Nanobody design against a Chryseolinea histidine kinase domain

The target was a Chryseolinea protein containing a signal transduction histidine kinase dimerisation/phosphoacceptor domain, and the sequence used may be just one domain of it.

Target sequence: MLNTSQNEDYQKALNHLAFSISHRFRKPIATMLGLLELIRLDLLKEHEHAQAILDLRICLDELDRYTRELGCLIHREQIKVTGCGGSID

Starting nanobody (VHH, 125 residues): QVQLQESGGGLVQAGGSLRLSCAASGRTDITTTMGWFRKAPGKEREFVAAIQIAFGYTYYADSVKGRFAFSRDNAKNTVYLQMNSLKPEDTAVYYCVAFAAIYKDDGFPTLEEYWGQGTQVTVSS

The two are predicted to dock like this:
Amino acid sequence: MLNTSQNEDYQKALNHLAFSISHRFRKPIATMLGLLELIRLDLLKEHEHAQAILDLRICLDELDRYTRELGCLIHREQIKVTGCGGSID
Amino acid sequence: QVQLQESGGGLVQAGGSLRLSCAASGRTDITTTMGWFRKAPGKEREFVAAIQIAFGYTYYADSVKGRFAFSRDNAKNTVYLQMNSLKPEDTAVYYCVAFAAIYKDDGFPTLEEYWGQGTQVTVSS
């Protein structure tokens, strides 16, 4: 069971994760949904379809990069909690 | 919820110009697309113009390309449709539309449509 200081650090890490998900994942996902809807509604001309596919790839690359960065963030927060938990440091 | 308020419609002679405005209010933080559709009596609803917010691209129906110009004021969260060289066949109710991604507690976001009440454009011969 975590002590009071470790529990507060754990809550801080959860808050960072929640903010990261809220700010980093939502925009590229929303952008992709919007692009797919334009395609579904047949509102794009041929060269605009090609550009939309490239832009979808940009959004996917952002999500991949963010996923990797989130993994690093979680690792850093785990190190902080472990170090603050009174181990040998 | 997104709320859309159109303005700028009216009566104009053929060859004239009008500028439509659509102001968005409410939750507008993940609007993906804003645009204009029109509905004339006896015709199906027709796409006019749209802007894709993230990358800023604009799209036009062939029937209005070169005559209508779409623009957006990001600071005011407002889109405009400048309509030039108007023809009687442009007569319709013009609707502002916004597509927005809505994030709910427990799921993948849904893309929701929001429509204005419409503004009448009448082009006389």

The site covered helical residues from target R26 to C59 and an intervening loop, target L43 to K45. Numbering runs sequentially along each chain, without an antibody scheme, and residues belong to the binder unless assigned to the target. Every structure and effect on binding was computed, not measured. Each candidate was built on the current lead, initially the starting nanobody.

Candidate 1. T32D changed a CDR1 threonine that sat against target A30 and G34. With this mutation, predicted affinity dropped sharply, and no reliable pose emerged. Alanine and glycine offer a carboxylate no compensating charge, so burying it there was probably costly.

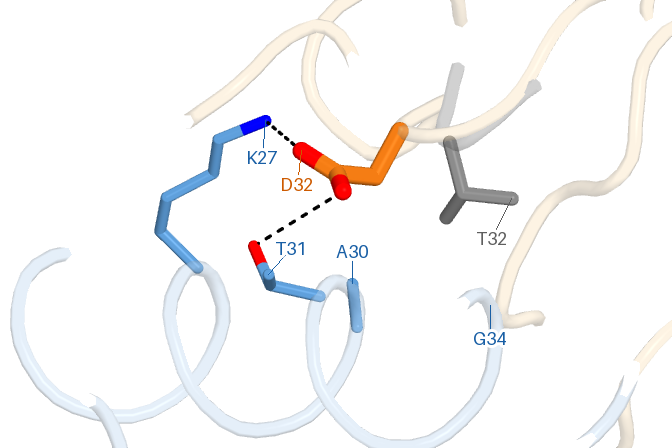
T32D near target K27, A30, T31 and G34, with the old side chain gray, the new one orange and target residues blue. In every panel, a dashed line is a polar contact in that particular model; the text goes by what most predictions agree on, which may be fewer bonds.

Candidate 2. F99L+F108L altered two CDR3 phenylalanines: F99 lay against target E37 and L41, while F108 had no steady target contact. The variant ranked far below the current lead as a predicted binder and lacked a credible pose. Leucine may have underfilled the space at 99, or F108 may have supported the loop.

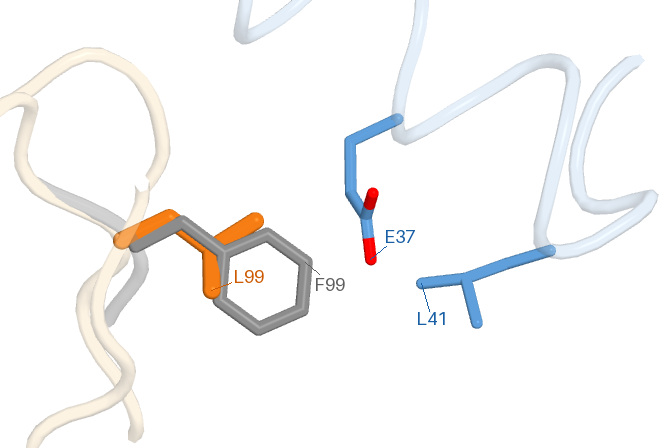
F99L beside target E37 and L41.

Candidate 3. T32V+L111I+E113D made three conservative swaps. T32 touched target A30 and G34, CDR3 L111 touched target L33 and E37, and E113 sat near the like charge of target E37. Given these mutations, the variant was expected to fall far short of the current lead. Its placement was uncertain, and the original contacts did not explain so large a loss.

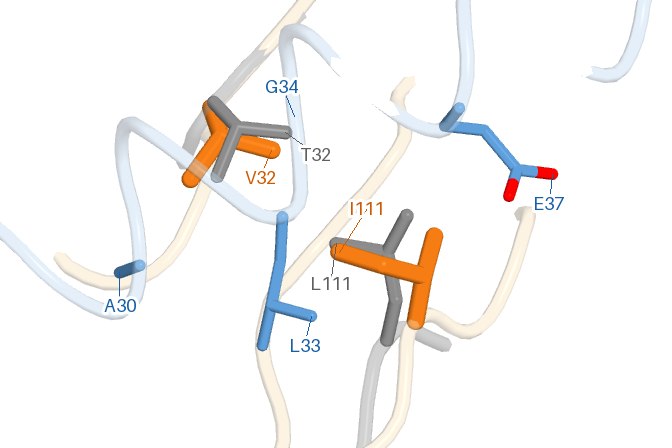
L111I and T32V with target A30, L33, G34 and E37.

Candidate 4. Y103E replaced a CDR3 tyrosine that rested on target R26 and hydrogen-bonded to its backbone. It seemed strongly unfavorable to predicted binding, leaving no dependable pose. Glutamate can pair with arginine, but at this stage the binder may have relied on the tyrosine's packing and hydrogen bond.

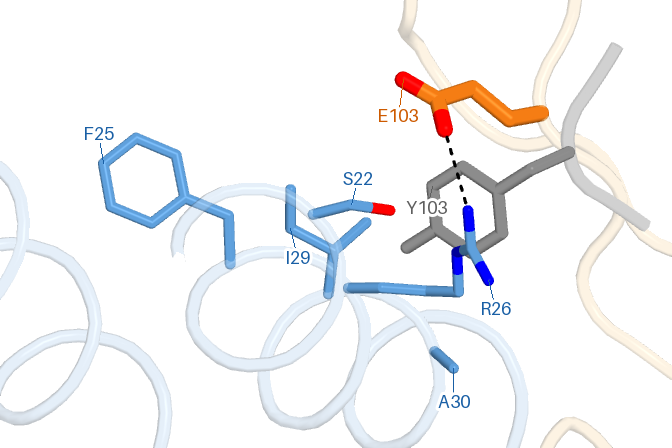
Y103E among target S22, F25, R26, I29 and A30.

Candidate 5. I30K+T32Y+Q52I changed I30, which touched target R26 and A30; T32, on target A30 and G34; and CDR2 Q52, on target L35 and L38. In simulations, the variant was predicted to bind far less favorably than the current lead and had no convincing pose. Lysine may have repelled target R26, or tyrosine crowded the helix.

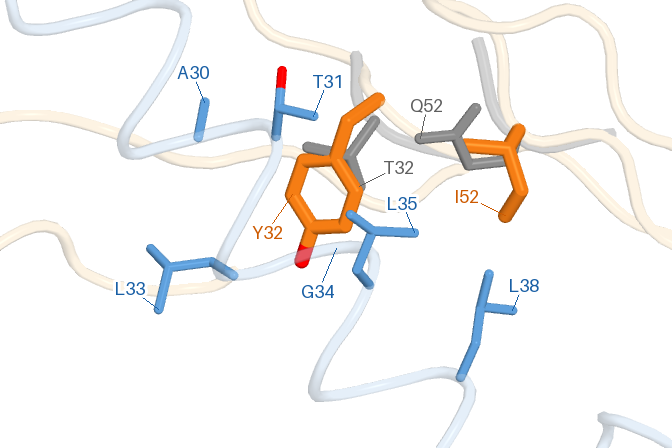
T32Y and Q52I laid onto the earlier design's pose, with target A30, T31, L33, G34, L35 and L38.

Candidate 6. F99W+L111I enlarged the ring lying on target E37 and L41 and reshaped the side chain on target L33 and E37. When both were applied, predicted binding went up, and this became the current lead. W99 kept only target L41, while I111 kept both partners. Y103 reached target I29 in place of P109, and E113 no longer sat close to target E37. Better nonpolar fit and less repulsion may have helped, though neither mutation was tested alone.

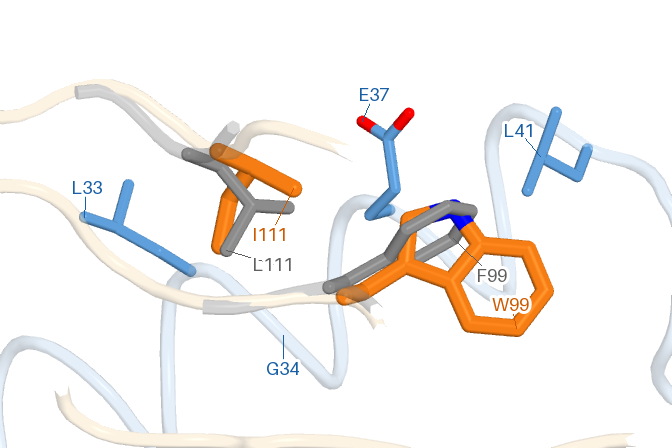
L111I and F99W against target L33, G34, E37 and L41.

Candidate 7. F55V+Y103F shrank a CDR2 ring spanning target T31, D55, I58 and C59, and removed the hydroxyl from Y103, which touched target R26 and I29. Affinity was predicted to fall steeply. V55 only grazed target T31. F103 added target A30 but lost the hydrogen bond to the target R26 backbone. I30 lost its packing, while Q52 gained a hydrogen bond to the target T31 backbone. Emptying the broad patch under F55 was a plausible cause, though not isolated.

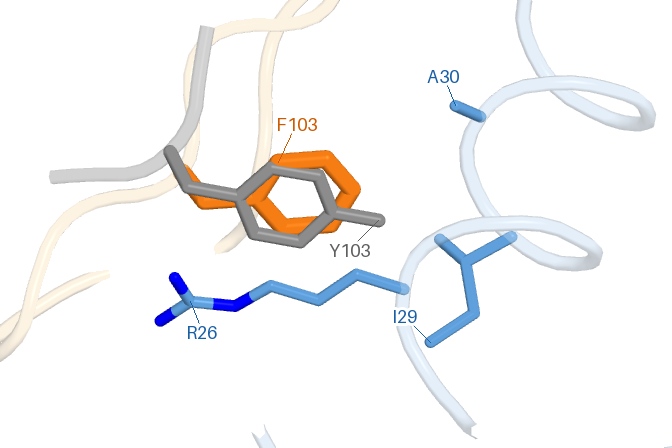
Y103F beside target R26, I29 and A30.

Candidate 8. T32Y+T33Y+Y103H changed T32, on target A30 and G34; T33, which brushed target G34 and L38; and Y103, on target R26 and I29. The variant ranked far below the current lead as a predicted binder, with no trustworthy pose. Two adjacent tyrosines were probably too bulky where the helix came so close, although histidine may also have contributed.

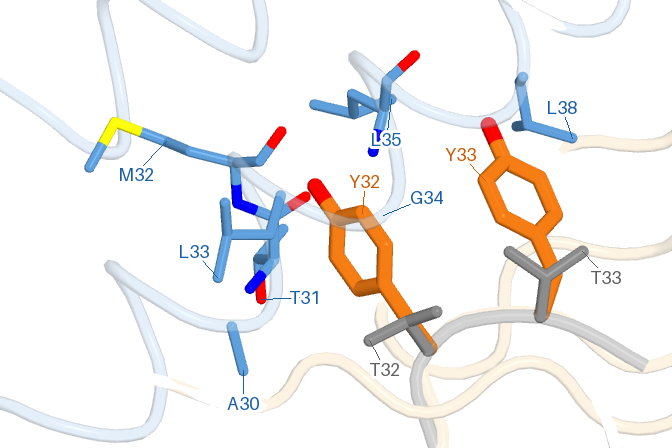
T32Y and T33Y laid onto the earlier design's pose, near target A30, T31, M32, L33, G34, L35 and L38.

Candidate 9. P109L replaced a CDR3 proline resting on target L33. The variant was expected to fall short of the current lead. L109 reached target I29, A30 and L33, but Y103 lost target I29 and its hydrogen bond to the target R26 backbone. Leucine apparently gained packing at the tyrosine's expense, and removing proline may have loosened the loop.

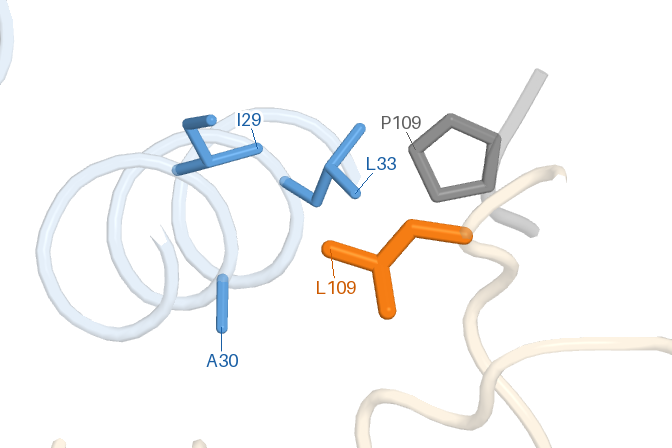
P109L against target I29, A30 and L33.

Candidate 10. T58Q+F108L+I111F changed T58, in slight contact with target E48; F108, now against target L33; and I111, on target L33 and E37. The combination seemed highly unfavorable to modelled binding, and no pose could be trusted. A ring at 111 may have been too large. F108L had also been in candidate 2, so losing that ring was another suspect.

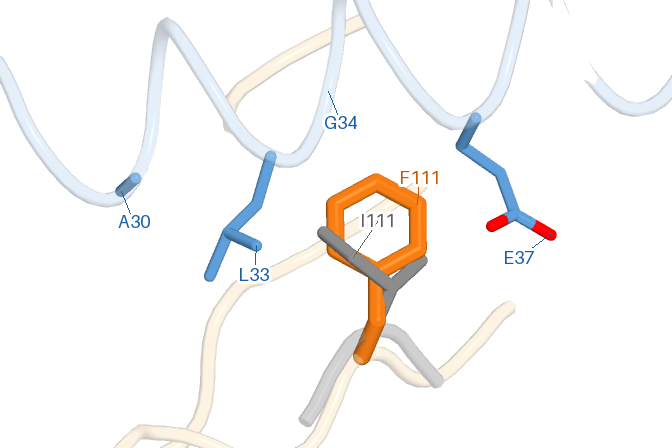
I111F with target A30, L33, G34 and E37.

Candidate 11. T32Y+T33L enlarged both threonines facing target G34, with T32 also touching target A30 and T33 brushing target L38. In simulations, the variant was predicted to bind much less favorably than the current lead and could not be placed reliably. All three candidates containing T32Y had fared this way, suggesting too little room for a ring, although it was never tested alone.

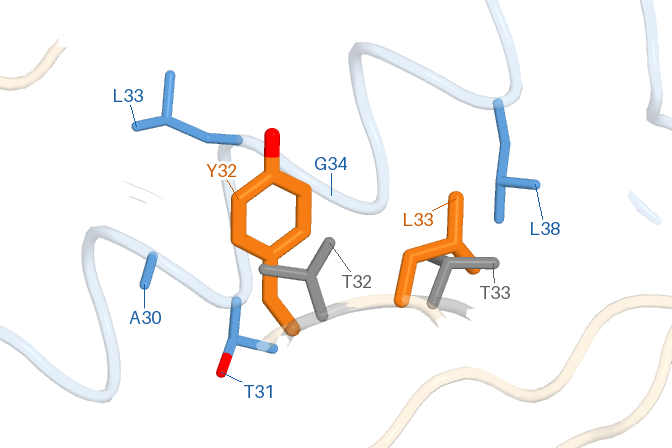
T32Y and T33L near target A30, T31, L33, G34 and L38.

Candidate 12. T32V+Y57R+P109L changed T32, on target A30 and G34; CDR2 Y57, which touched target D55 and hydrogen-bonded to target Q51; and P109, on target L33. With these applied, predicted binding rose, making this the current lead. R57 formed a salt bridge with target D55 and still touched target Q51. V32 kept threonine's contacts, L109 added target A30, and W99 reached target L43. Meanwhile Y103 lost its hydrogen bond and target I29, I30 left target A30, and E113 again neared target E37. Since P109L alone had hurt, the salt bridge or the less polar valine probably supplied the gain.

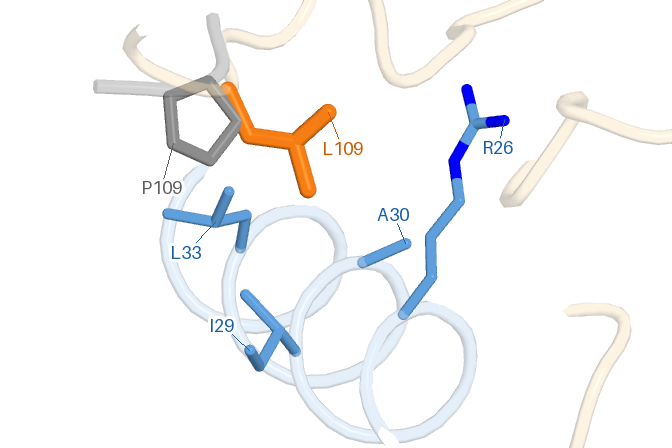
P109L with target R26, I29, A30 and L33.

Candidate 13. F55L+R57K+Y59W altered three CDR2 residues: F55 on target T31, D55, I58 and C59; R57, paired with target D55; and Y59 on target L38, L44 and E48. Predicted affinity decreased greatly, and no credible pose remained. Each swap kept the general chemistry, suggesting that shape or reach mattered at one or more of these positions.

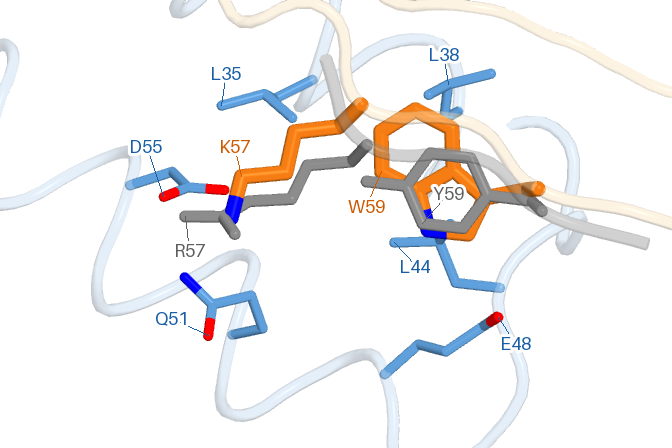
Y59W and R57K among target L35, L38, L44, E48, Q51 and D55.

Candidate 14. Q52V+A54Y+L109E changed Q52, on target L35 and L38; A54, on target T31; and L109, on target A30 and L33. The variant was predicted to rank alongside the current lead, which was kept. V52 made only light contacts. Y54 lay against target K27, T31 and E62, hydrogen-bonding to the last. E109 kept target L33 and formed a salt bridge with target R26, while T33 and W99 settled onto target L38. These gains may have offset the packing lost at 52 and 109.

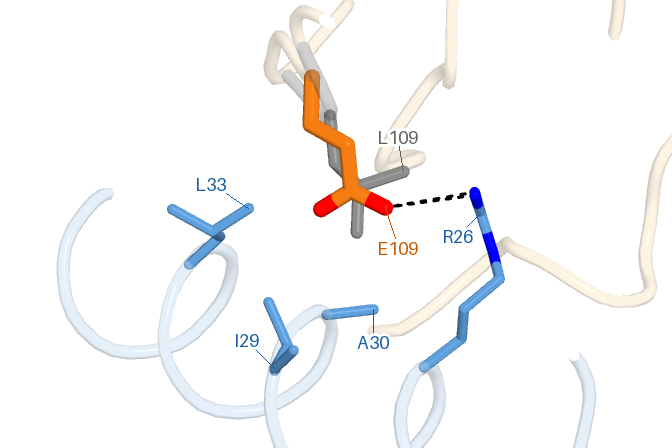
L109E near target R26, I29, A30 and L33.

Candidate 15. R27Y replaced a CDR1 arginine near the like charge of target R26. The variant was expected to roughly equal the current lead and was not carried forward. Y27 made no steady target contact, and the repulsion it removed was probably weak at this edge of the interface.

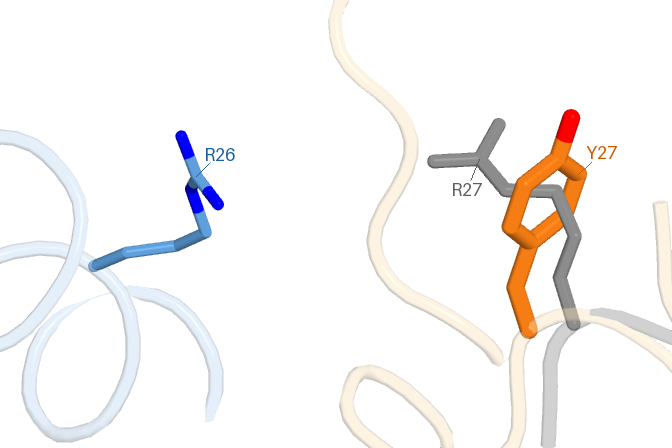
R27Y beside target R26.

Candidate 16. Y59R+L109R put arginines in place of Y59, on target L38, L44 and E48, and L109, on target A30 and L33. The pair seemed very unfavorable to predicted binding, and the pose was unresolved. R59 may have suited the target leucines poorly. Position 109 had accepted glutamate, so a positive charge near target R26 was a likelier problem there than charge as such.

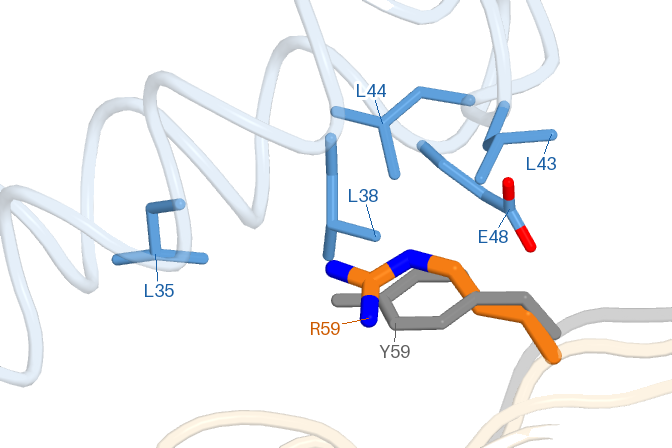
Y59R among target L35, L38, L43, L44 and E48.

Candidate 17. T33N replaced the threonine that only brushed target G34 and L38. In simulations, the variant was predicted to bind more favorably, and it became the current lead. N33 rested on both residues and hydrogen-bonded to the target G34 backbone. Glycine leaves the helix backbone accessible, and a short amide apparently had the right reach to use it.

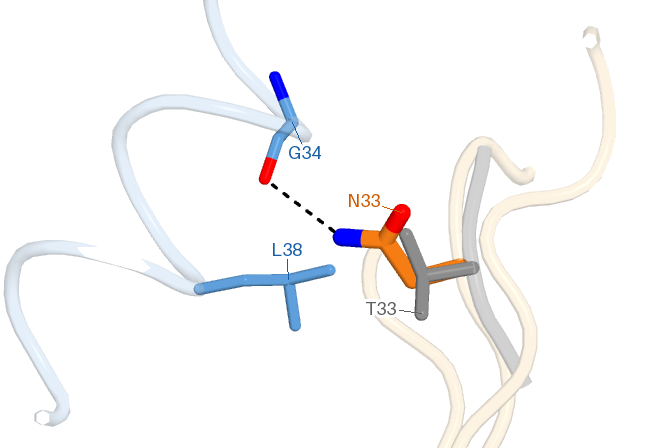
T33N against target G34 and L38.

Candidate 18. M34V+Y103E changed M34, which had no steady target contact, and Y103, which rested on target R26. With both applied, predicted binding stayed about flat, and the current lead was retained. V34 stayed off the target, E103 formed a salt bridge with target R26, and framework F37 reached target L43. Unlike in candidate 4, Y103 had already lost its hydrogen bond, so the exchange may have cost less, though M34V and the accumulated mutations could also have mattered.

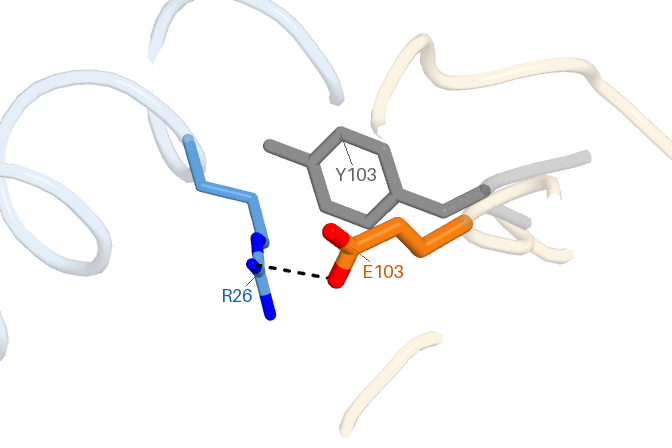
Y103E beside target R26.

The best design was candidate 17, carrying T32V+T33N+Y57R+F99W+P109L+L111I. It was predicted to bind far better than the starting nanobody, with moderate confidence in the modelled interface.

Final sequence: QVQLQESGGGLVQAGGSLRLSCAASGRTDITVNMGWFRKAPGKEREFVAAIQIAFGRTYYADSVKGRFAFSRDNAKNTVYLQMNSLKPEDTAVYYCVAWAAIYKDDGFLTIEEYWGQGTQVTVSS

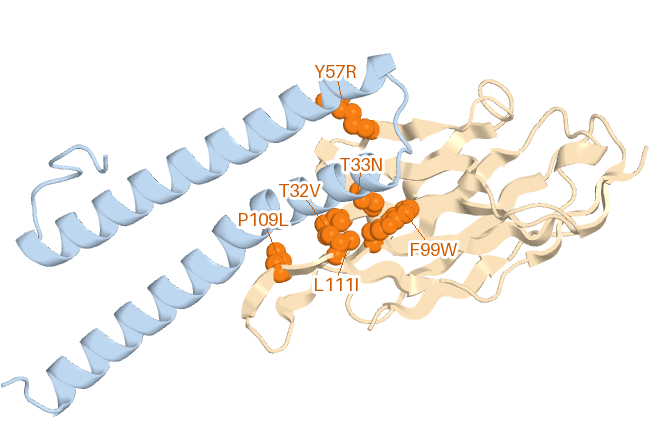
The whole final complex, with the target pale blue, the binder pale orange and side chains that differ from the start as orange spheres.

The predictions favored compact side chains over target A30 and G34: valine or threonine at 32, and asparagine at 33 to bond with the backbone. The N33 gain was the only one traced to a single mutation. In CDR2, they favored keeping F55 across target T31, I58 and C59, keeping Y59 on target L38 and L44, and pairing R57 with target D55. In CDR3, the preferred combination put tryptophan at 99 on target L38, L41 and L43 and isoleucine at 111 on target L33. Framework F47 on target L43 and the salt bridge from D62 to target K45 persisted but were never varied.

Positions 103 and 109 depended on context: each accepted glutamate paired with target R26 in a later combination, without net predicted gain, and L109 was retained only alongside other mutations. The predictions argued against aspartate at 32 and, less directly because the mutations came in groups, against bulk at 32, 33 or 111, smaller residues at 55, 99 or 108, and arginine at 59 or 109.